Interviewer: What is the target, and where is the site?

Designer: It is a VapC family toxin from a cyanobacterial type II toxin-antitoxin system. The site spans several helices and neighbouring loops, mixing hydrophobic and charged side chains. All structures and binding outcomes here are computed, not measured.

Interviewer: The target sequence is MRGLDTNVLARYLVQDDPVQGERASQLIEEMAASGTACFINNIVLCELVWVLKSAYAYKKEDIISILDRLLNSSQFEFESKEAAKWALEEYQKSKADFSDCLLAKHNQNQGCSETISFDKGVRRVEGFRVL

The starting design, a 94-residue minibinder, is SEPEEALELLDRIPDDDSPEAKRLRDELIRRVDRLADLYERKARENPEYRPLFYVFNALFFLLIAARKNAKRLKAKKKFYRRRLREAIEEARRQ

In silico complex, binder last:
């Protein structure tokens, strides 16, 4: 199992750099073929969503489609796959950022009774308490 | 076959941002999404299908990128046409 940095994953997904995009694709396919999982932790997953939205101006519906395919592909392993799938559903249903949805679920799984925030944008996401 | 139909559709997509090019790219997105799932399952039983799974996965992400910038597909079209053709041939070795 080998971890992917956000920039490798972004090059693979966006293909905006012909050299690095091809190298990223080749690496991911070689790892999968050898039975070595491409590992994506929660930091990288949240950073990827931010990069796709902020640096590449992807629309929310396209980000959801990308995450759905990543989370359901056997090529990739995730730090908290079921929490990330839950967060993706919440992201689709609400105006909260993906990272906030994952934060709430991850904290719940760690035994937190609630996650406290000043951000009114998360008030409808299960597990938050907005001050 | 469905992989060959996807290859044919890829060949027909205009290299521009016309409404027809957008419609065909969206159609191919739907097809490769379904085909990636299908060939992931088939590859569990027969590794000769593995290249089709990888190609459809990669092509899905490229086509999403092309919604933002059609030049992403134009730059990679010949490469993915070749890869898909090679993956189809590998699958025929069953």
């Amino acid at each position: 199992m080998r971890g992917l940095d956000t920039n490798v994953l972004a090059r693979y997904l966006v293909q905006d750099d012909p050299v690095q995009g091809e190298r990223a694709s080749q690496l991911i396919e070689e790892m999968a073929a050898s039975g070595t999982a491409c590992f994506i932790n929660n930091i990288v997953l949240c950073e990827l969503v931010w990069v796709l939205k902020s640096a590449y101006a992807y629309k929310k519906e396209d980000i959801i489609s990308i995450l759905d395919r990543l989370l359901n592909s056997s090529q990739f392993e995730f730090e908290s796959k079921e929490a990330a799938k839950w967060a993706l559903e919440e992201y689709q249903k609400s105006k909260a950022d993906f990272s906030d949805c994952l934060l709430a679920k991850h904290n719940q799984n760690q035994g937190c009774s609630e996650t406290i925030s000043f951000d009114k944008g998360v008030r409808r996401v299960e597990g938050f308490r907005v001050l | 076959s469905e992989p060959e139909e996807a290859l044919e559709l890829l060949d027909r997509i205009p290299d521009d941002d016309s409404p027809e090019a957008k419609r065909l790219r969206d159609e191919l997105i739907r097809r490769v999404d379904r085909l990636a799932d299908l060939y992931e399952r088939k590859a569990r039983e027969n590794p000769e299908y593995r290249p089709l799974f990888y190609v459809f996965n990669a092509l899905f992400f490229l086509l999403i990128a092309a919604r933002k910038n059609a030049k992403r597909l134009k730059a990679k079209k010949k490469f993915y046409r070749r890869r898909l053709r090679e993956a189809i041939e590998e699958a025929r070795r069953q």

How do they meet?

Designer: Binder helix 3 lies across the site, with F61 against target Y12, L13, I66, R69 and L70. Helices 2 and 4 add mostly polar contacts. Each round alters the template, meaning the best design so far, and is compared with it.

Interviewer: In helix 3, binder K68 rests against target A57. Hypothetically, would K68V make binding worse or better?

Designer: Better, by prediction, so it enters the template. Valine lies against target Y58, although binder R72 loses a hydrogen bond to the target backbone. A compact hydrophobic group probably suits that ring better than a flexible, charged one.

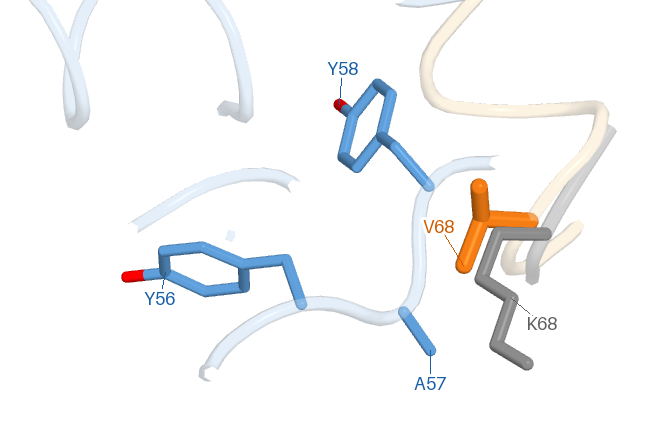
K68V near target Y56, A57 and Y58, with the old side chain gray, the new one orange and target residues blue. These views use one predicted model apiece and draw its polar contacts as dashes; a bond that most other predictions lack is treated as absent in the text.

Interviewer: E40, in helix 2, hydrogen-bonds to target S74. Is E40Q a good idea or a bad one?

Designer: Neither, really. Predicted binding holds steady, and the template stays. Glutamine keeps those bonds and reaches the target's N72 backbone and S73, without evident benefit.

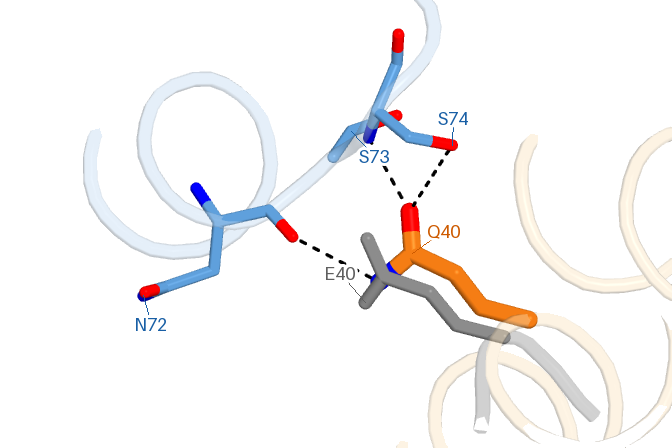
E40Q beside target N72, S73 and S74.

Interviewer: Along helix 3, Y54 touches target A32 and Q75, F61 the hydrophobic patch, L62 target Q15, and A65 target V14. Is the Y54R, F61Y, L62P, A65V variant a stronger binder?

Designer: No, it is predicted to be far weaker, with no reliable placement on the target. Proline may disrupt the helix, and tyrosine's hydroxyl may suit the patch poorly, but neither is tested alone.

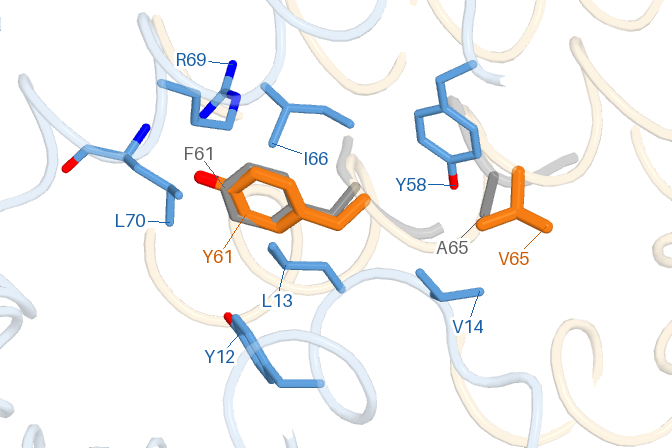
F61Y and A65V near target Y12, L13, V14 and I66.

Interviewer: E40 bonds to target S74, Y54 to the A32 backbone, R67 pairs with target D62, and R72 touches V14 and D16. With E40I, Y54L, R67H and R72N, would you call the result stronger or weaker?

Designer: Weaker, as modelled. N72 bonds to the target's V14 backbone, but isoleucine and leucine offer only packing, and histidine turns a salt bridge into a hydrogen bond. Those polar losses may add up.

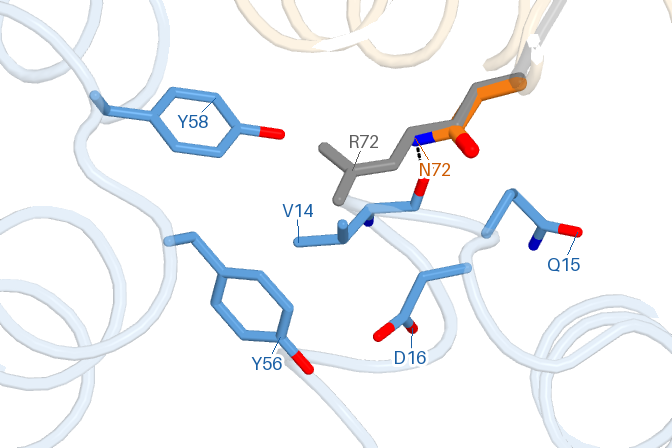
R72N near target V14, Q15 and D16.

Interviewer: A36 grazes target R69, F61 fills the patch, and L62 and K76 meet target Q15. Would A36E, F61M, L62Q and K76T make binding worse or better?

Designer: Far worse, the prediction says. E36 pairs with target R69, but binder D37 stops doing so. Methionine misses target Y12 and I66, Q62 bonds to the Y12 backbone, and threonine hardly reaches Q15. Poorer filling of the patch is one plausible cause.

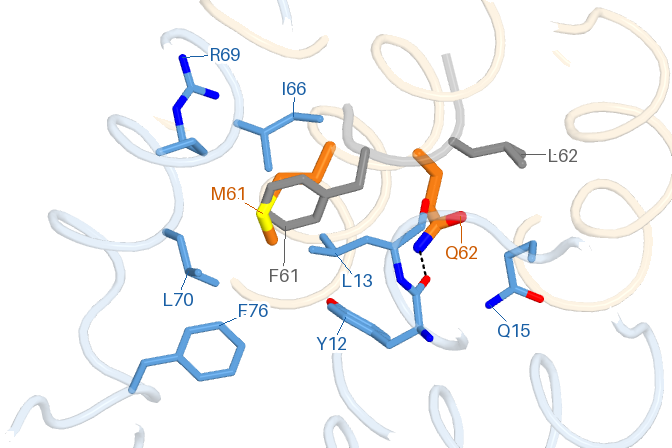
F61M and L62Q near target Y12, L13, Q15 and L70.

Interviewer: A91, in helix 4, has no lasting target contact. A91V: good idea or bad?

Designer: Neither; computed binding is about level. Valine makes no lasting contact either, presumably being too far away.

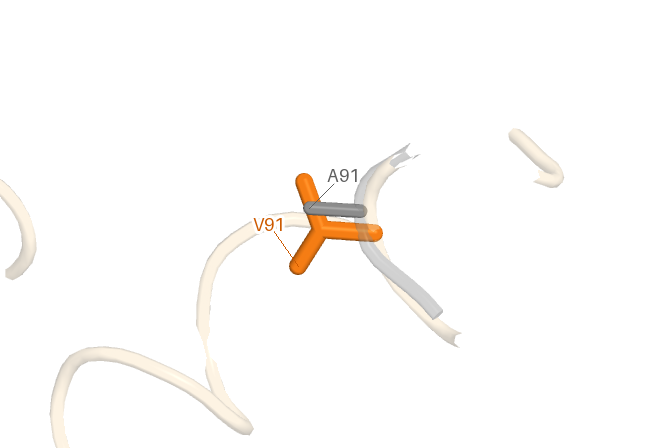
A91V, with no target residue close enough to draw.

Interviewer: R50 has no stable partner, A58 brushes target Y12 and E29, I64 meets target Y58, D62 and I66, and R83 pairs with E29. Is the R50F, A58V, I64V, R83E variant stronger?

Designer: No, it is predicted to be weaker. F50 reaches target A32 and A33, V58 meets Y12, and V64 keeps its partners. However, binder Y54 shifts and the E29 salt bridge disappears. Glutamate at 83 may be repelled by that acid.

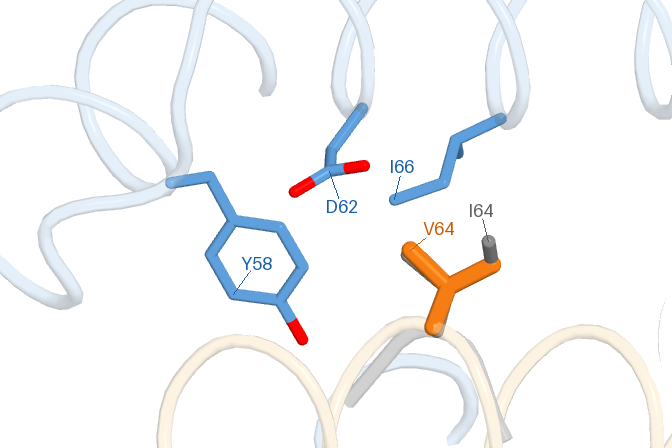
I64V against target Y58, D62 and I66.

Interviewer: A36 skims target R69, R72 touches V14 and D16, K76 bonds to Q15, and R83 pairs with E29. Stronger or weaker with A36V, R72K, K76V and R83Q?

Designer: Much weaker, by prediction. V36 meets target R69 and K72 bonds to the target backbone, but V76 and Q83 lose hold, and binder N57 leaves R69. Losing several polar anchors together probably outweighs the gains.

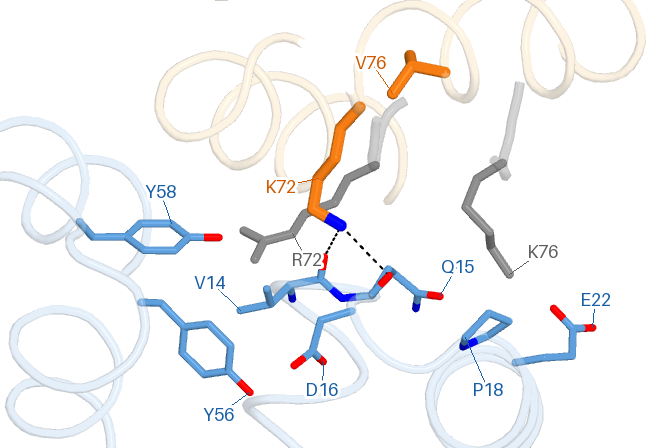
R72K and K76V near target V14, Q15, D16 and E22.

Interviewer: E40 bonds to target S74, N57 to R69, S73 and Q75, and K76 to Q15, while A75 has no steady partner. Would E40Q, N57E, A75Q and K76N leave binding worse or better?

Designer: Better, as computed, and all four join the template. E57 forms a salt bridge with target R69 while still bonding to S73 and Q75. Q40 adds the target's N72 backbone, N76 bonds to the Q15 backbone, and binder Q75 grazes Q15 and D16. The polar network may fit better, but no single replacement earns the credit, and E40Q alone is neutral.

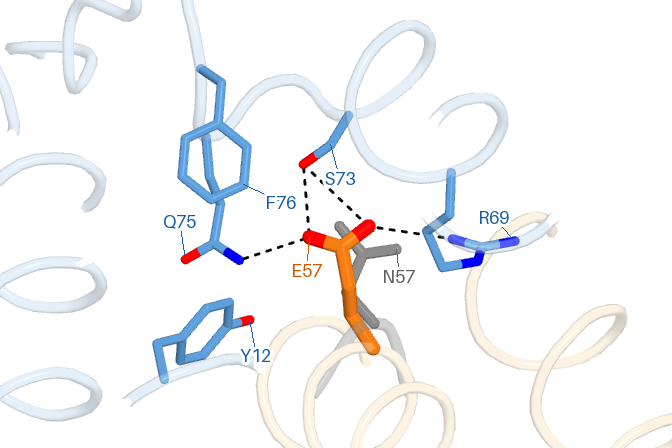
N57E among target Y12, R69, S73 and Q75.

Interviewer: Binder R72 now leans on target D16. Is R72L a good idea?

Designer: Neither good nor bad; modelled binding holds. Leucine also leans on D16, suggesting that this contact needs no positive charge.

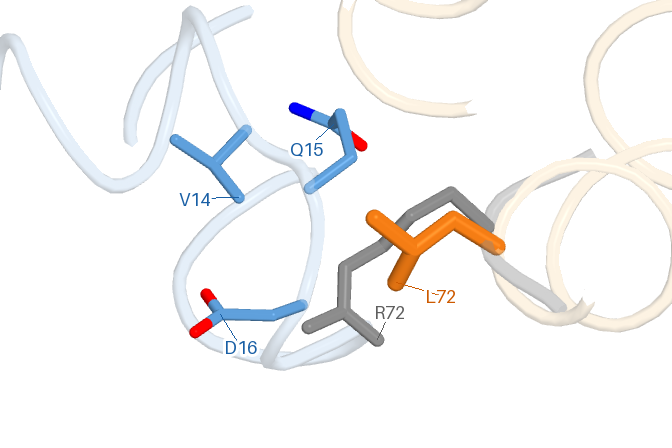
R72L beside target V14, Q15 and D16.

Interviewer: Q40 bonds to target N72 and S74, L62 touches Q15, R67 pairs with target D62, and R72 meets D16. Is the Q40Y, L62D, R67F, R72K variant stronger?

Designer: No, far weaker in the prediction. K72 finds the target's V14 backbone, but tyrosine merely rests on S74, aspartate scarcely touches Y12 and Q15, and phenylalanine finds no partner. The rings apparently cannot stand in for the polar links.

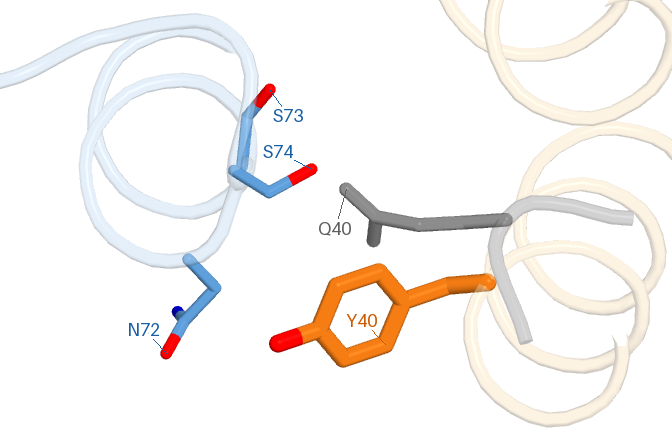
Q40Y near target N72, S73 and S74.

Interviewer: E57 pairs with target R69 and bonds to S73 and Q75. Would you call E57Q stronger or weaker?

Designer: Neither; its predicted binding is comparable. Glutamine gives up the salt bridge but still lies against R69 and bonds to target Y12, S73 and Q75. Reach and hydrogen bonding may matter more here than charge.

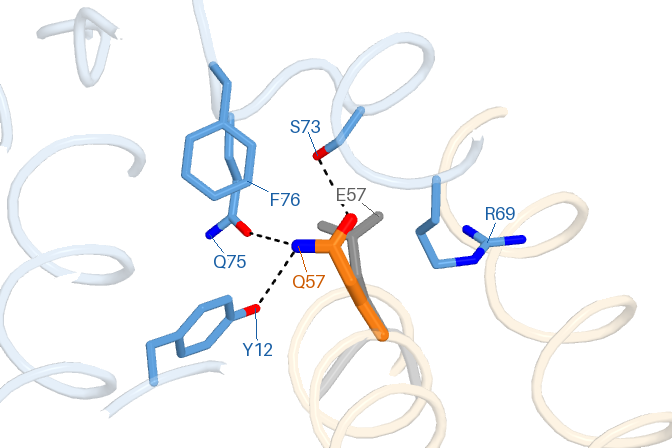
E57Q among target Y12, R69, S73 and Q75.

Interviewer: D33 pairs with target R69, F53 touches Q75, F61 occupies the patch, and R72 meets D16. Worse or better with D33S, F53Q, F61Y and R72K?

Designer: Far worse, by prediction, and no dependable bound arrangement emerges. Both variants carrying F61Y behave this way, which casts suspicion on the hydroxyl, though serine also removes a charge facing R69.

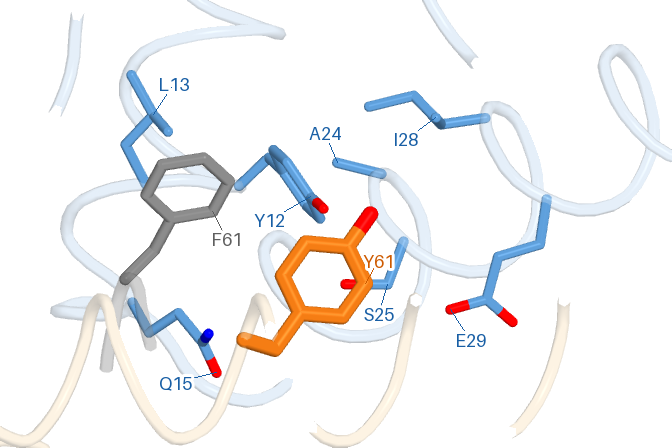
F61Y, with the variant laid onto the earlier design's pose, near target Y12, L13, Q15 and S25.

Interviewer: Y54 bonds to the target's A33 backbone, E57 pairs with R69, F79 touches E22, and K78 has no regular partner. Y54F, E57D, K78E and F79R: good idea or bad?

Designer: Bad; predicted binding drops sharply, and the binder's placement is uncertain. Phenylalanine lacks tyrosine's hydroxyl and aspartate has less reach than glutamate, but there are no trustworthy contacts to confirm either explanation.

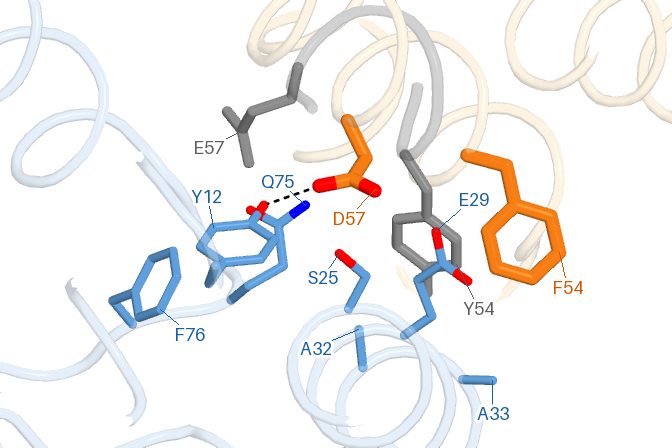
E57D and Y54F near target Y12, E29, A33 and Q75.

Interviewer: Q40 bonds to target N72 and S74, E57 pairs with R69, F60 lies on S65 and R69, and F79 on E22. Is the Q40E, E57Q, F60Y, F79K variant stronger?

Designer: No, it is expected to bind about as well. E40 holds target S74, Q57 bonds to R69, S73 and Q75, Y60 stays on R69, and K79 finds Q15. The mostly conservative replacements seem to preserve the important contacts.

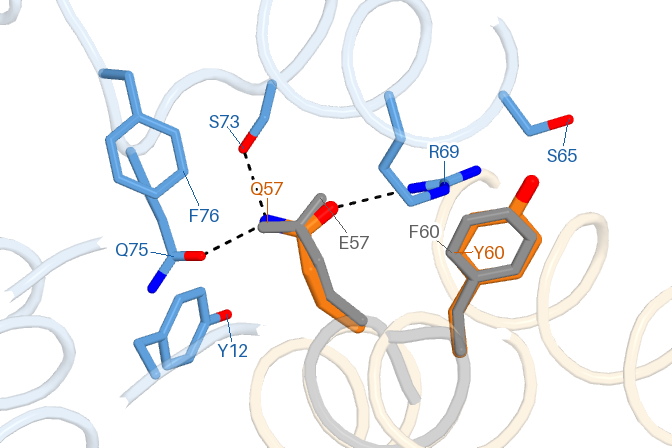
E57Q and F60Y near target S65, R69, S73 and Q75.

Interviewer: F60 covers target S65 and R69, F61 the patch, L62 Q15, and R72 D16. Stronger or weaker with F60V, F61Q, L62Q and R72S?

Designer: Weaker, as modelled. Valine keeps only R69, and serine loses contact. Both glutamines find hydrogen bonds, but Q61 misses target L13, I66 and R69, and binder D37 loses its salt bridge. The new bonds probably cannot repay the lost packing.

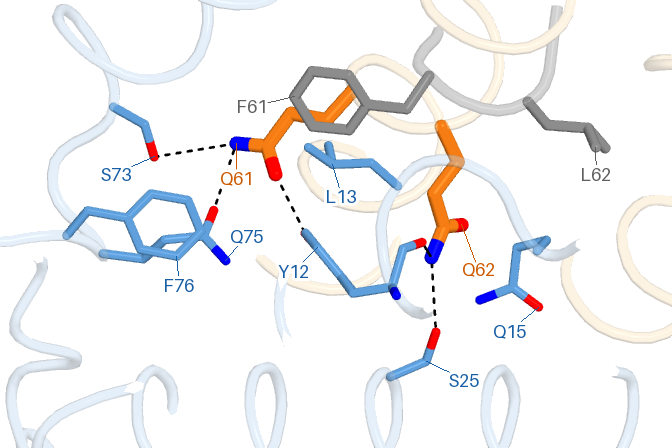
F61Q and L62Q near target Y12, L13, S25 and Q75.

Interviewer: Back to binder R72, against target D16. Would R72E make binding worse or better?

Designer: Neither, in the prediction. Glutamate sits against D16 despite their like charges. Together with leucine's result, this suggests a tolerant position.

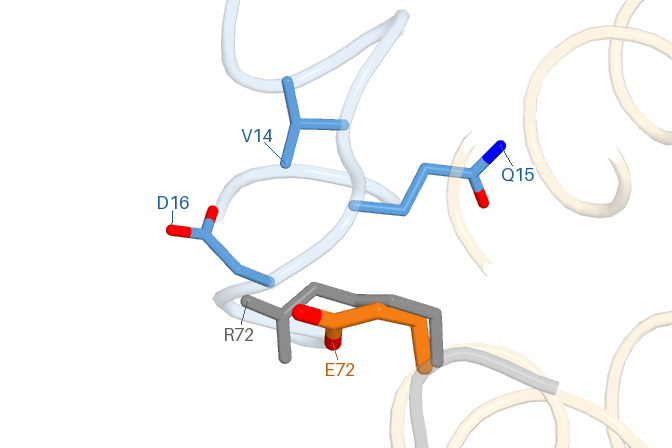
R72E beside target V14, Q15 and D16.

Interviewer: F61 sits in the patch, L62 on target Q15, V68 on Y58, and R83 pairs with E29. Are F61I, L62I, V68Y and R83Y a good idea?

Designer: A bad one; computed binding falls steeply. Y68 spreads to target A57, K59 and D62, I62 adds Y12, and Y83 hydrogen-bonds to E29. Yet I61 loses Y12, and binder Q40 loses its hydrogen bonds. The bulkier Y68 may shift the binder, though the causes cannot be separated.

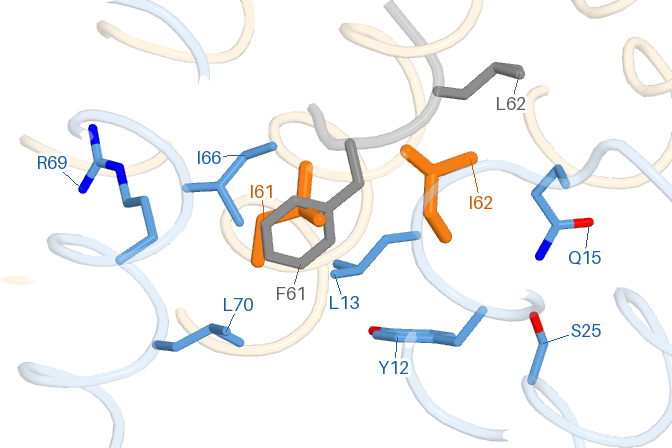
F61I and L62I near target Y12, L13, Q15 and I66.

Interviewer: Which design comes out best overall?

Designer: The template carrying K68V, E40Q, N57E, A75Q and K76N, predicted to bind far better than the start, with a confidently modelled interface. Its sequence is SEPEEALELLDRIPDDDSPEAKRLRDELIRRVDRLADLYQRKARENPEYRPLFYVFEALFFLLIAARVNAKRLKQNKKFYRRRLREAIEEARRQ

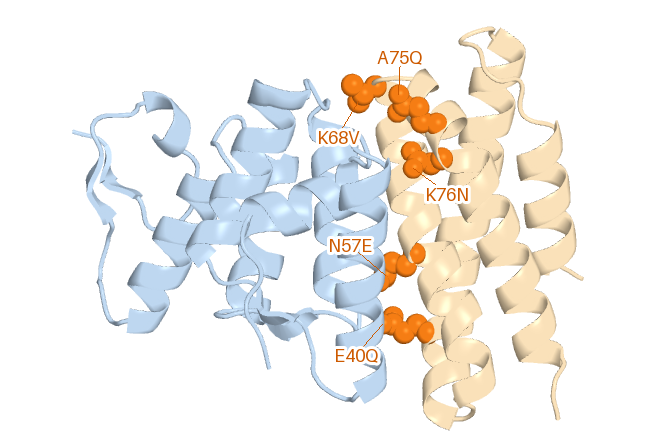
The final complex, with the target pale blue, the binder pale orange and side chains that differ from the start as orange spheres.

Interviewer: So what does this target want from a binder?

Designer: The predictions favor a hydrophobic centre on helix 3: F61 against target Y12, L13, I66, R69 and L70, flanked by F60, L62 and I64, with a compact valine at 68 against target Y58. Every variant replacing F61 or L62 fares worse, though always alongside other replacements.

Around that centre, they favor acidic D33 and D37 facing target R69, glutamate or glutamine at 40 and 57, and Y54 and N76 bonding to the target backbone. Arginines at 67 and 83 complement target D62 and E29. Positions 72 and 91 appear forgiving.

They argue against proline within helix 3, polar or smaller side chains at 61, and trading the surrounding hydrogen bonds and salt bridges for hydrophobic bulk.